# Side-chain requirements for a nanobody against a bacterial GNAT acetyltransferase

An aspartate on a helix of the target, a bacterial GNAT family acetyltransferase, placed a negative charge at the edge of an otherwise largely nonpolar site. Beside it, alanine, leucine and methionine side chains lined the seam between that helix and a β-strand. A 116-residue nanobody was modelled against this surface and varied by a script. All structures and binding outcomes described here were computational estimates, and none was measured.

Target sequence: MYRADGDTSTVLGAFDAERLVGTVMVGHDGHRGWVYYLAVDDRMRGTGLGQRMMAAAEDWLRANGVVKVQLMVRSGNDLVLGFYEHLGYEDANVQVRSKWLIQPTN

Starting nanobody sequence: QVQLQESGGGLVQPGGSLRLSCAASGDISGFLRMGWYRQSPGKQRELVATIYDGNIISHVYSVKGRFTISRENAKNAWYLQMNSLKPEDTGVYYCHALFYDGADSWGQGTQVTVSS

Structure prediction before any mutation:
Amino acid sequence: MYRADGDTSTVLGAFDAERLVGTVMVGHDGHRGWVYYLAVDDRMRGTGLGQRMMAAAEDWLRANGVVKVQLMVRSGNDLVLGFYEHLGYEDANVQVRSKWLIQPTN
Amino acid sequence: QVQLQESGGGLVQPGGSLRLSCAASGDISGFLRMGWYRQSPGKQRELVATIYDGNIISHVYSVKGRFTISRENAKNAWYLQMNSLKPEDTGVYYCHALFYDGADSWGQGTQVTVSS
């Protein structure tokens, strides 16, 4: 098996000609894979680009030996939840808790 | 079964450019990704750049900004444009295709030598 690069994370970019129209940030922590961010240009809605970008991120994770991928969705975003559910992502039945170790300097 | 053939390698001076081509023969239905890899003698093949179905692209850090991977759908061909070449870019360059069903194929390789 040939690995993509050996980094713990990467950003994949989708291009229409030379124009960047999508990005996905994907990584792993030695245990699980994570999709941190998926953004698709509004002009590419309905083209299946988001699905193809998730497929590429999952392939990257498989190439890095990851067997399970996770992600987080902001509460109340049913449209985005539906998108991931269509791709086979399930509710992990957990709640995320966070703590600032250093207060942000907005 | 897809067969891949690389071309465009050669000898070039530091700072020069080369354009590698990877031509596929056969049915590319179900194509997931093409990767360009390189190998120096005595070292493992290392990924250089990847292009997925949907024109989703990644380059490794050491070549970012200098190399560009692209696809010509009408010709079943992929390219690696290599600019600002350095001696450390020397090696045999291979293309590799992966399909959604897990099938894969490697090309035979093309030599790139960057020397003054």
């Amino acid at each position: 098996m040939y690995r993509a690069d050996g980094d713990t994370s990467t950003v994949l970019g989708a291009f229409d000609a030379e124009r960047l129209v999508g990005t996905v940030m994907v990584g792993h922590d030695g245990h699980r894979g994570w999709v941190y961010y998926l953004a698709v240009d509004d002009r590419m809605r309905g083209t299946g680009l988001g699905q193809r970008m998730m497929a590429a991120a999952e392939d990257w994770l498989r190439a890095n030996g990851v067997v399970k991928v996770q992600l987080m969705v902001r509460s109340g975003n049913d449209l985005v939840l539906g998108f991931y559910e269509h791709l086979g992502y399930e509710d992990a039945n957990v709640q995320v808790r966070s703590k600032w170790l250093i207060q942000p300097t907005n | 079964q897809v067969q891949l053939q690389e071309s465009g390698g050669g000898l070039v001076q530091p700072g020069g450019s080369l354009r590698l081509s990877c031509a596929a023969s056969g049915d590319i239905s179900g194509f997931l990704r093409m990767g360009w890899y390189r190998q120096s003698p005595g070292k493992q093949r290392e990924l250089v750049a990847t292009i997925y179905d949907g024109n989703i692209i990644s380059h490794v850090y050491s070549v970012k900004g200098r190399f560009t991977i692209s696809r010509e759908n009408a010709k079943n061909a992929w390219y690696l444009q290599m600019n600002s070449l350095k001696p450390e870019d020397t090696g045999v360059y291979y293309c590799h295709a992966l399909f959604y069903d897990g099938a894969d194929s490697w090309g035979q390789g093309t030599q790139v030598t960057v020397s003054s």

Residues were numbered sequentially along each chain, without an antibody numbering scheme. In the starting model, binder Leu32, Arg33 and Tyr52 surrounded that aspartate, target Asp59. The binder's CDR2 ran along the target strand containing Gly13 and Phe15, while its framework residues Tyr37, Arg45 and Trp106 lay against target Tyr2. Each variant was built on and compared with the baseline, the best design up to that point.

## I57H

I57H was predicted to diminish binding sharply. Binder Ile57, in CDR2, had formed a main-chain hydrogen bond with target Gly13 and rested its side chain on Phe15. With histidine, no reliable complex was obtained. Histidine retains the backbone groups needed for that bond, so the loss probably arose from its more polar, differently shaped side chain. The starting design remained the baseline.

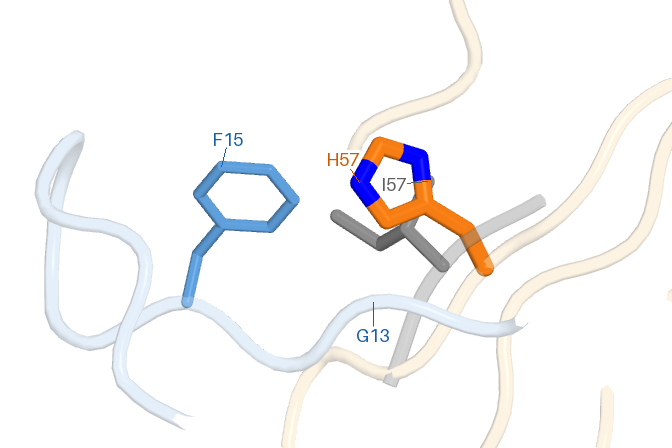
I57H is shown near target Gly13 and Phe15, with the old side chain in gray, the new one in orange and target residues in blue. In every panel, a dashed line is a polar contact in that particular model; the text follows the consensus of the predictions, so the two can differ.

## I56P

The predicted effect of I56P was strongly negative. The neighbouring CDR2 residue, Ile56, had reached between strand and helix to touch target Ala14, Leu49, Arg52, Met53 and Ala56. The proline variant could not be placed with confidence and was discarded. Proline's short ring would fill less of this hollow and might also distort the backbone beside the target strand.

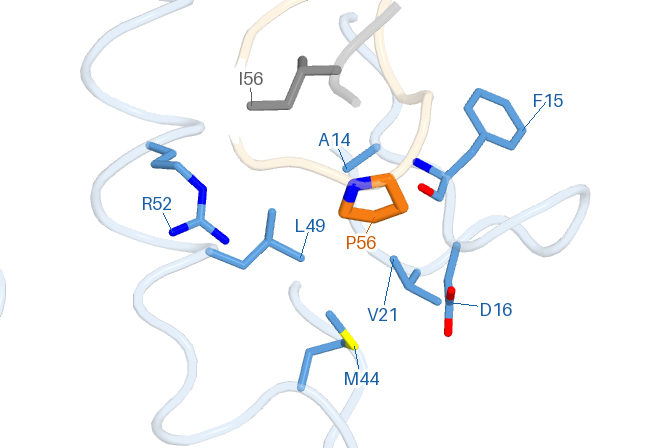
I56P is overlaid on the baseline pose near target Ala14, Phe15, Leu49 and Arg52.

## I57G

I57G gave a far poorer predicted binder and was not retained. Glycine removed the side chain that had covered target Phe15, and no dependable binding geometry emerged. Taken with the histidine result, this suggested that the backbone bond to target Gly13 needed support from a nonpolar side chain that favors an extended conformation, as isoleucine does.

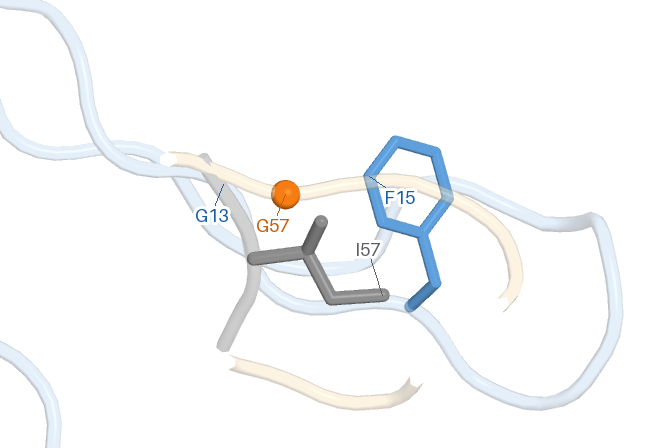
I57G is shown beside target Gly13 and Phe15.

## R33I, Y52F and I56G

Together, R33I, Y52F and I56G were predicted to destabilize the complex severely. Binder Arg33 in CDR1 had formed a salt bridge with target Asp59, and Tyr52 in CDR2 had hydrogen-bonded to it while contacting Ala56. The edits removed both polar groups along with the side chain of binder Ile56. The variant had no trustworthy pose and was dropped, with the share of each edit unknown.

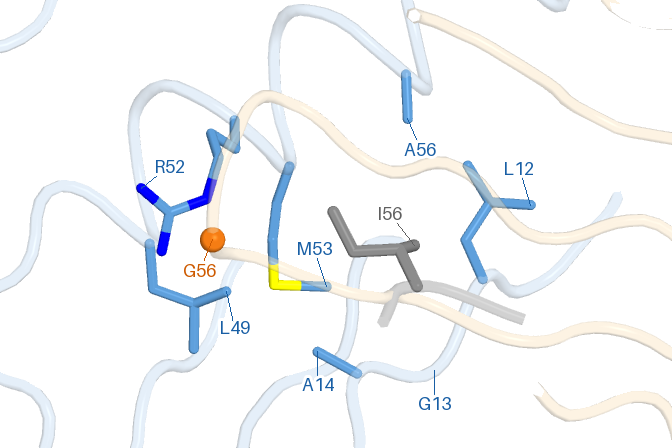
I56G is overlaid on the baseline pose among target Leu12, Ala14, Met53 and Ala56.

## D53E, N55Y and I56A

The variant combining D53E, N55Y and I56A was expected to be a much weaker binder. In CDR2, Asp53 had only grazed target Arg52, whereas Asn55 had lain against target Phe15 and hydrogen-bonded to its backbone. Tyrosine added bulk at that contact, and alanine shortened the side chain at 56. Either could account for the uncertain placement of the nanobody, and all three edits were set aside.

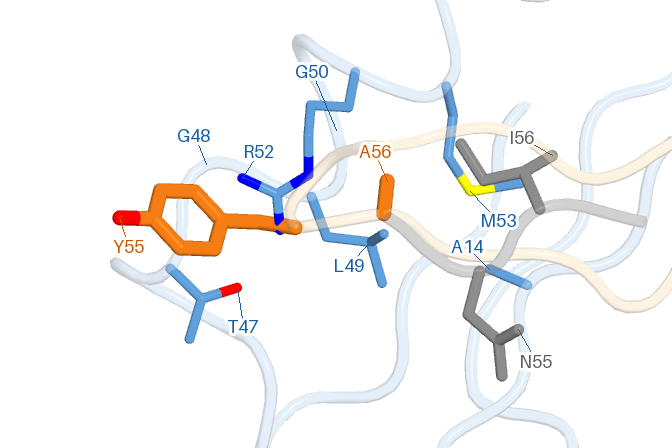
I56A and N55Y are overlaid on the baseline pose near target Ala14, Leu49, Arg52 and Met53.

## I56S

For I56S, the predicted effect was large and negative. A small, polar serine replaced the hydrocarbon that had contacted target Ala14, Leu49 and Met53, and no credible complex resulted. Because this edit stood alone and should constrain the backbone little, it implicated the nonpolar bulk of isoleucine more directly than proline had. The baseline was kept.

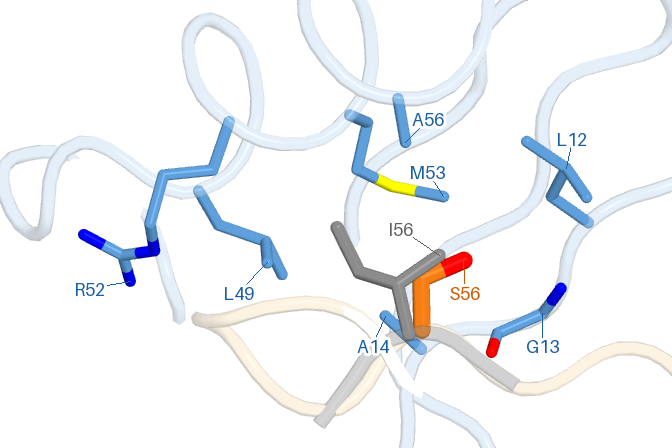
I56S is overlaid on the baseline pose among target Ala14, Leu49, Met53 and Ala56.

## Y52W

Y52W was predicted to destabilize the complex markedly. Binder Tyr52 had sat against target Ala56 and Asp59, hydrogen-bonding to the latter. Tryptophan is also aromatic, but it is wider and lacks the hydroxyl, and this variant found no convincing pose. The larger ring may have fitted poorly against the helix, and tyrosine was retained.

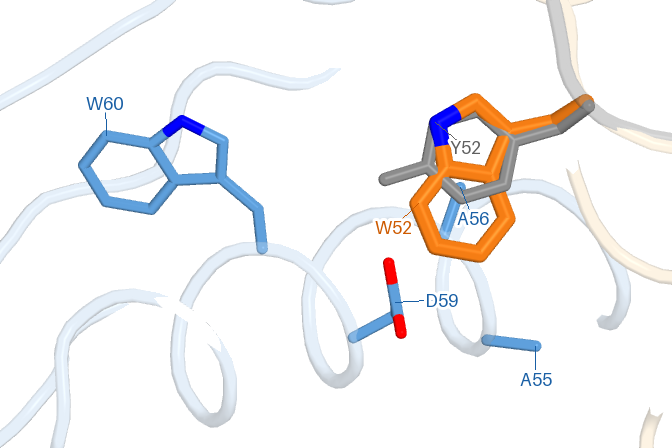
Y52W is overlaid on the baseline pose near target Ala56, Asp59 and Trp60.

## L32R

L32R was predicted to boost binding. Leu32, in CDR1, had offered only a nonpolar surface to target Asp59. Arginine formed a salt bridge there, and this charge complementarity plausibly explained the gain. Elsewhere, binder Gln44 and Asn55 acquired hydrogen bonds to target Arg3 and Arg52, respectively, and binder Ser58 settled against target Leu12. This variant became the baseline.

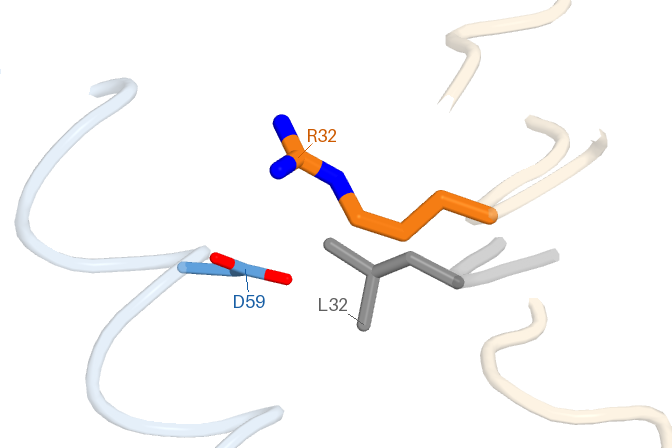
L32R is shown with target Asp59.

## H59D

H59D yielded a poorer predicted binder. Binder His59, at the end of CDR2, had made only marginal contact with target Thr10, and aspartate gained a hydrogen bond to it involving the backbone. However, binder Ser58 lost its own bond to Thr10, and binder Asp53 and Asn55 lost their polar contacts with target Arg52. One local gain apparently did not offset the wider disturbance, and histidine stayed.

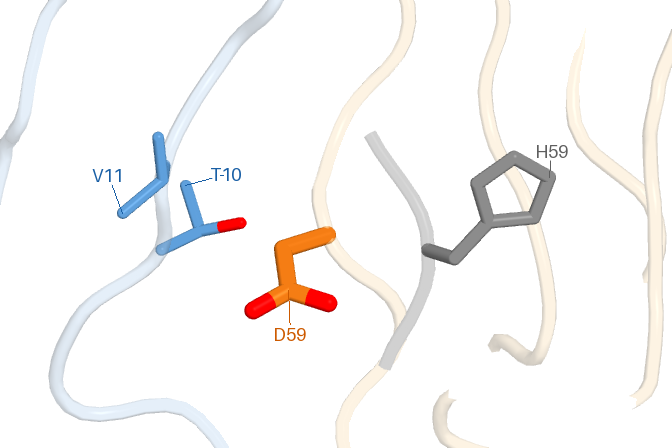
H59D is shown beside target Thr10 and Val11.

## D53T

D53T left predicted binding essentially unchanged. In this baseline, binder Asp53 had formed a salt bridge with target Arg52, whereas threonine made no persistent contact. The hydrogen bonds from binder Gln44 and Asn55 to the target arginines also disappeared, as did the contact of binder Trp106 with target Tyr2. These interactions therefore seemed to contribute little. The edit was not adopted.

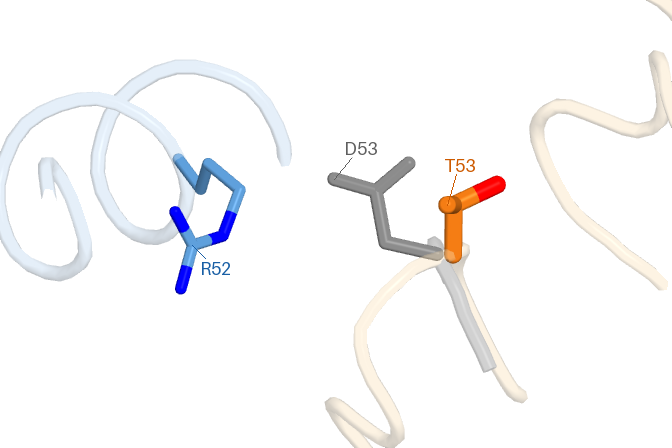
D53T is shown near target Arg52.

## I56D

With I56D, the nanobody was expected to be a far weaker binder. Binder Ile56 had been enclosed by target Ala14, Arg52, Met53 and Ala56, and aspartate gave no well-defined complex. Despite the nearby arginine, the cost of stripping water from a carboxylate in this mostly nonpolar hollow was probably too high. The baseline stood.

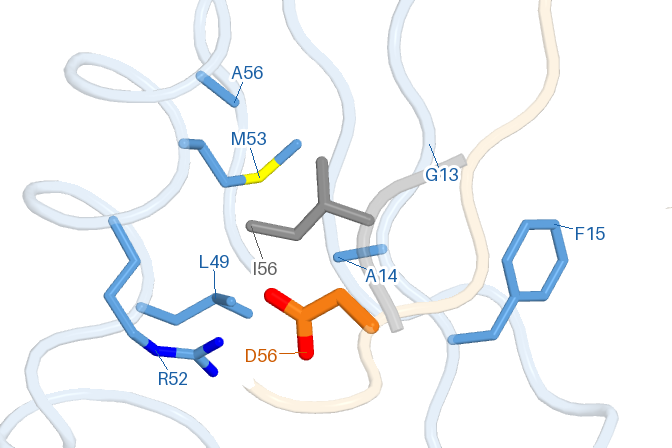
I56D is overlaid on the baseline pose among target Ala14, Arg52, Met53 and Ala56.

## I56V

I56V was predicted to diminish binding. Valine, one carbon shorter than isoleucine, kept the contacts with target Ala14 and Ala56 and added Leu12, but no longer reached Arg52 or Met53. Binder Leu47 gained a contact with target Ala4, while polar links to target Arg3 and Arg52 were lost. A branched hydrocarbon thus appeared sufficient to preserve a pose, with the extra length of isoleucine needed to fill the hollow. Valine was rejected.

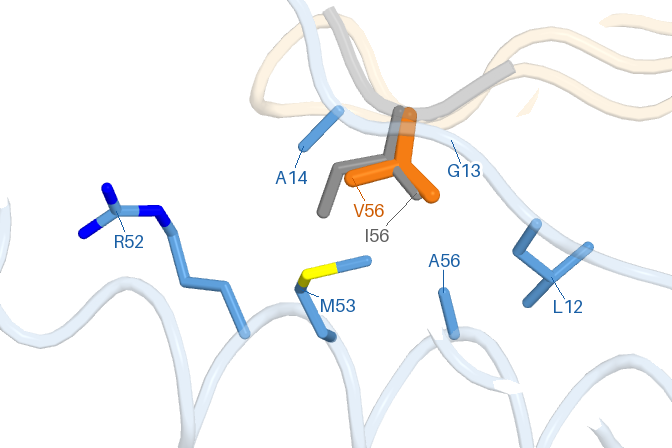
I56V is shown among target Leu12, Ala14, Arg52, Met53 and Ala56.

## I56Q

The predicted effect of I56Q was strongly negative. Glutamine had the length to span the space between target Ala14 and Met53 that isoleucine had occupied, yet the nanobody could not be positioned reliably. Its amide probably lacked hydrogen-bonding partners there, suggesting that even an uncharged polar group suited the hollow poorly. Isoleucine remained in place.

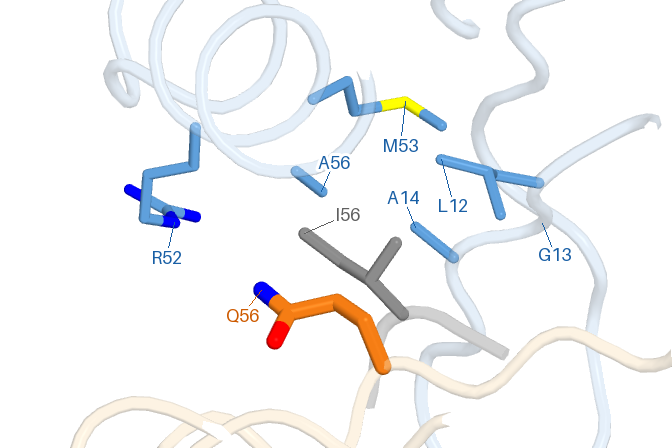
I56Q is shown among target Ala14, Arg52, Met53 and Ala56.

## G30N

G30N produced a better predicted binder. Neither glycine nor asparagine at this CDR1 position had a lasting contact with the target. The model also lost contacts from binder Gln44, Ser58 and Trp106 to target Arg3, Leu12 and Tyr2, respectively, so the contacts did not explain the gain. An effect on loop conformation was possible but untested. The edit joined L32R in the baseline.

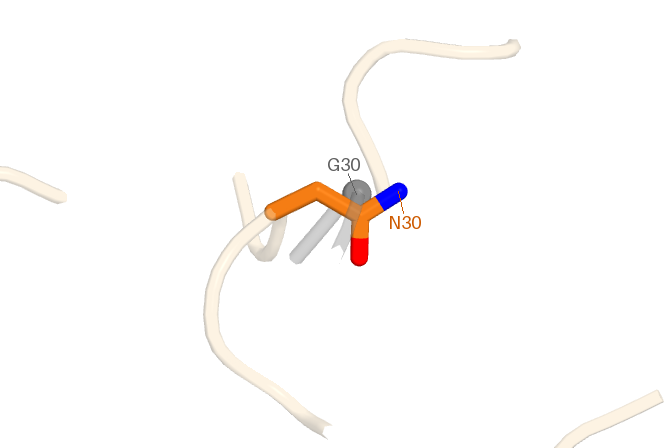
G30N is shown with the earlier binder overlaid on the new pose and no target residue close enough to be drawn.

## N55D, I56Q and I57H

In combination, N55D, I56Q and I57H were predicted to diminish binding greatly. They replaced the whole CDR2 segment that had paired with target Gly13 and Phe15 and filled the adjacent hollow, leaving no reliable model of the complex. I56Q and I57H had each been as damaging alone in earlier baselines, so nothing separate could be concluded about N55D. None was carried forward.

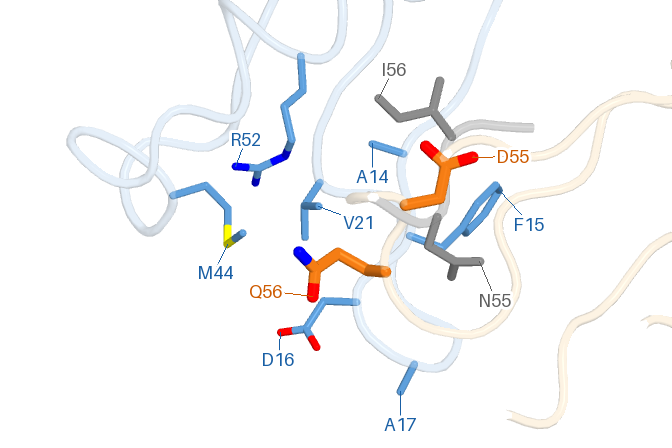
I56Q and N55D are overlaid on the baseline pose near target Ala14, Phe15, Asp16 and Arg52.

## D53P, D101S and D104E

The set of D53P, D101S and D104E was predicted to stabilize the complex. Binder Asp53 had by then only brushed target Arg52, and proline made no stable contact. In CDR3, position 101 stayed clear of the target, while Glu104 came into slight contact with target Met1. Binder Gln44 regained its hydrogen bond to target Arg3. A stiffer CDR2 or the removal of two negative charges might have helped, but no edit could be credited individually. All three entered the baseline.

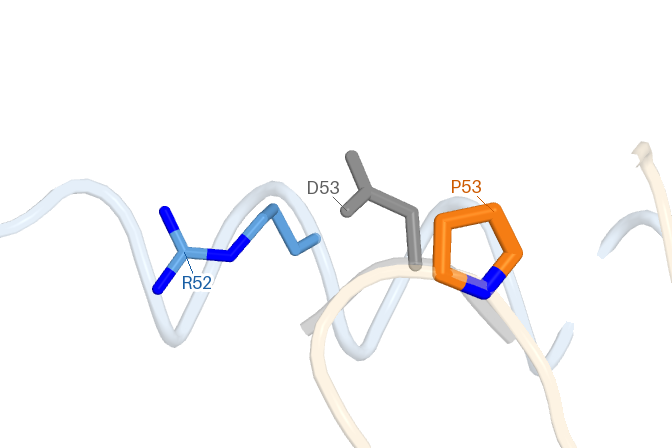
D53P is shown near target Arg52.

## Y52S, I56L and S58Q

Y52S, I56L and S58Q together made a much poorer predicted binder, with no dependable pose. Serine removed the ring that had covered target Ala56 and Asp59, leucine moved the branch point within the hollow, and glutamine enlarged a small residue lying against target Thr10 and Leu12. Any of these could have spoiled the fit, so leucine itself was not ruled out. The baseline was unchanged.

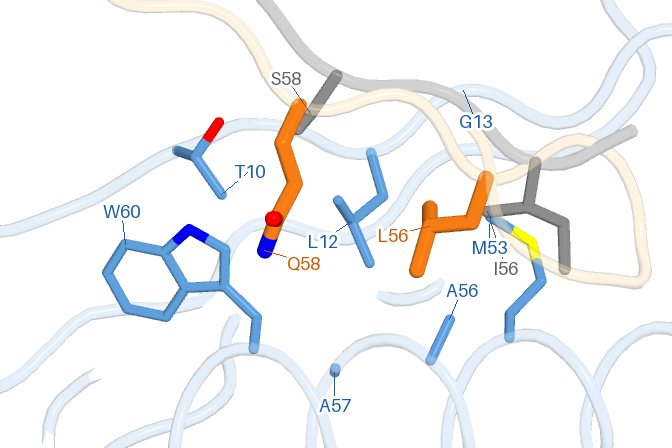
I56L and S58Q are overlaid on the baseline pose near target Thr10, Leu12, Met53 and Ala56.

## The resulting design and the preferences of the target

The best design carried G30N, L32R, D53P, D101S and D104E. It was expected to be a much stronger binder than the starting nanobody, although its modelled interface was only moderately confident.

Final nanobody sequence: QVQLQESGGGLVQPGGSLRLSCAASGDISNFRRMGWYRQSPGKQRELVATIYPGNIISHVYSVKGRFTISRENAKNAWYLQMNSLKPEDTGVYYCHALFYSGAESWGQGTQVTVSS

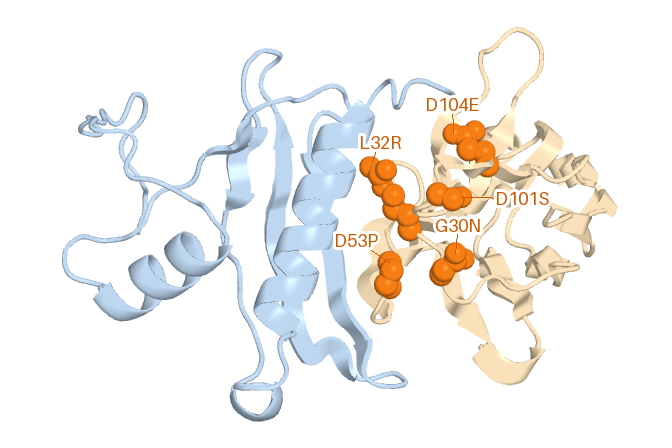
The final complex is shown with the target in pale blue, the binder in pale orange and the side chains that differ from the start as orange spheres.

The predictions favored a CDR2 that paired with the target strand through Asn55 and Ile57 and filled the neighbouring hollow with Ile56. Position 56 called for a branched hydrocarbon long enough to reach from target Leu12 and Ala14 to Met53. Position 57 appeared to need a nonpolar, strand-favoring side chain against target Phe15.

On the helix, the models preferred tyrosine at binder position 52 and arginine at 32, which joined Arg33 in pairing with target Asp59. Arg32 also lay near the like-charged target Arg62, so further positive charge there might not help. Framework contacts with target Tyr2 completed the site but were not edited directly, and the salt bridge from binder position 53 to target Arg52 appeared dispensable.

The predictions argued most strongly against proline or polar and charged residues at binder position 56, histidine or glycine at 57, and tryptophan at 52. Valine at 56 and aspartate at 59 carried smaller but clear predicted penalties.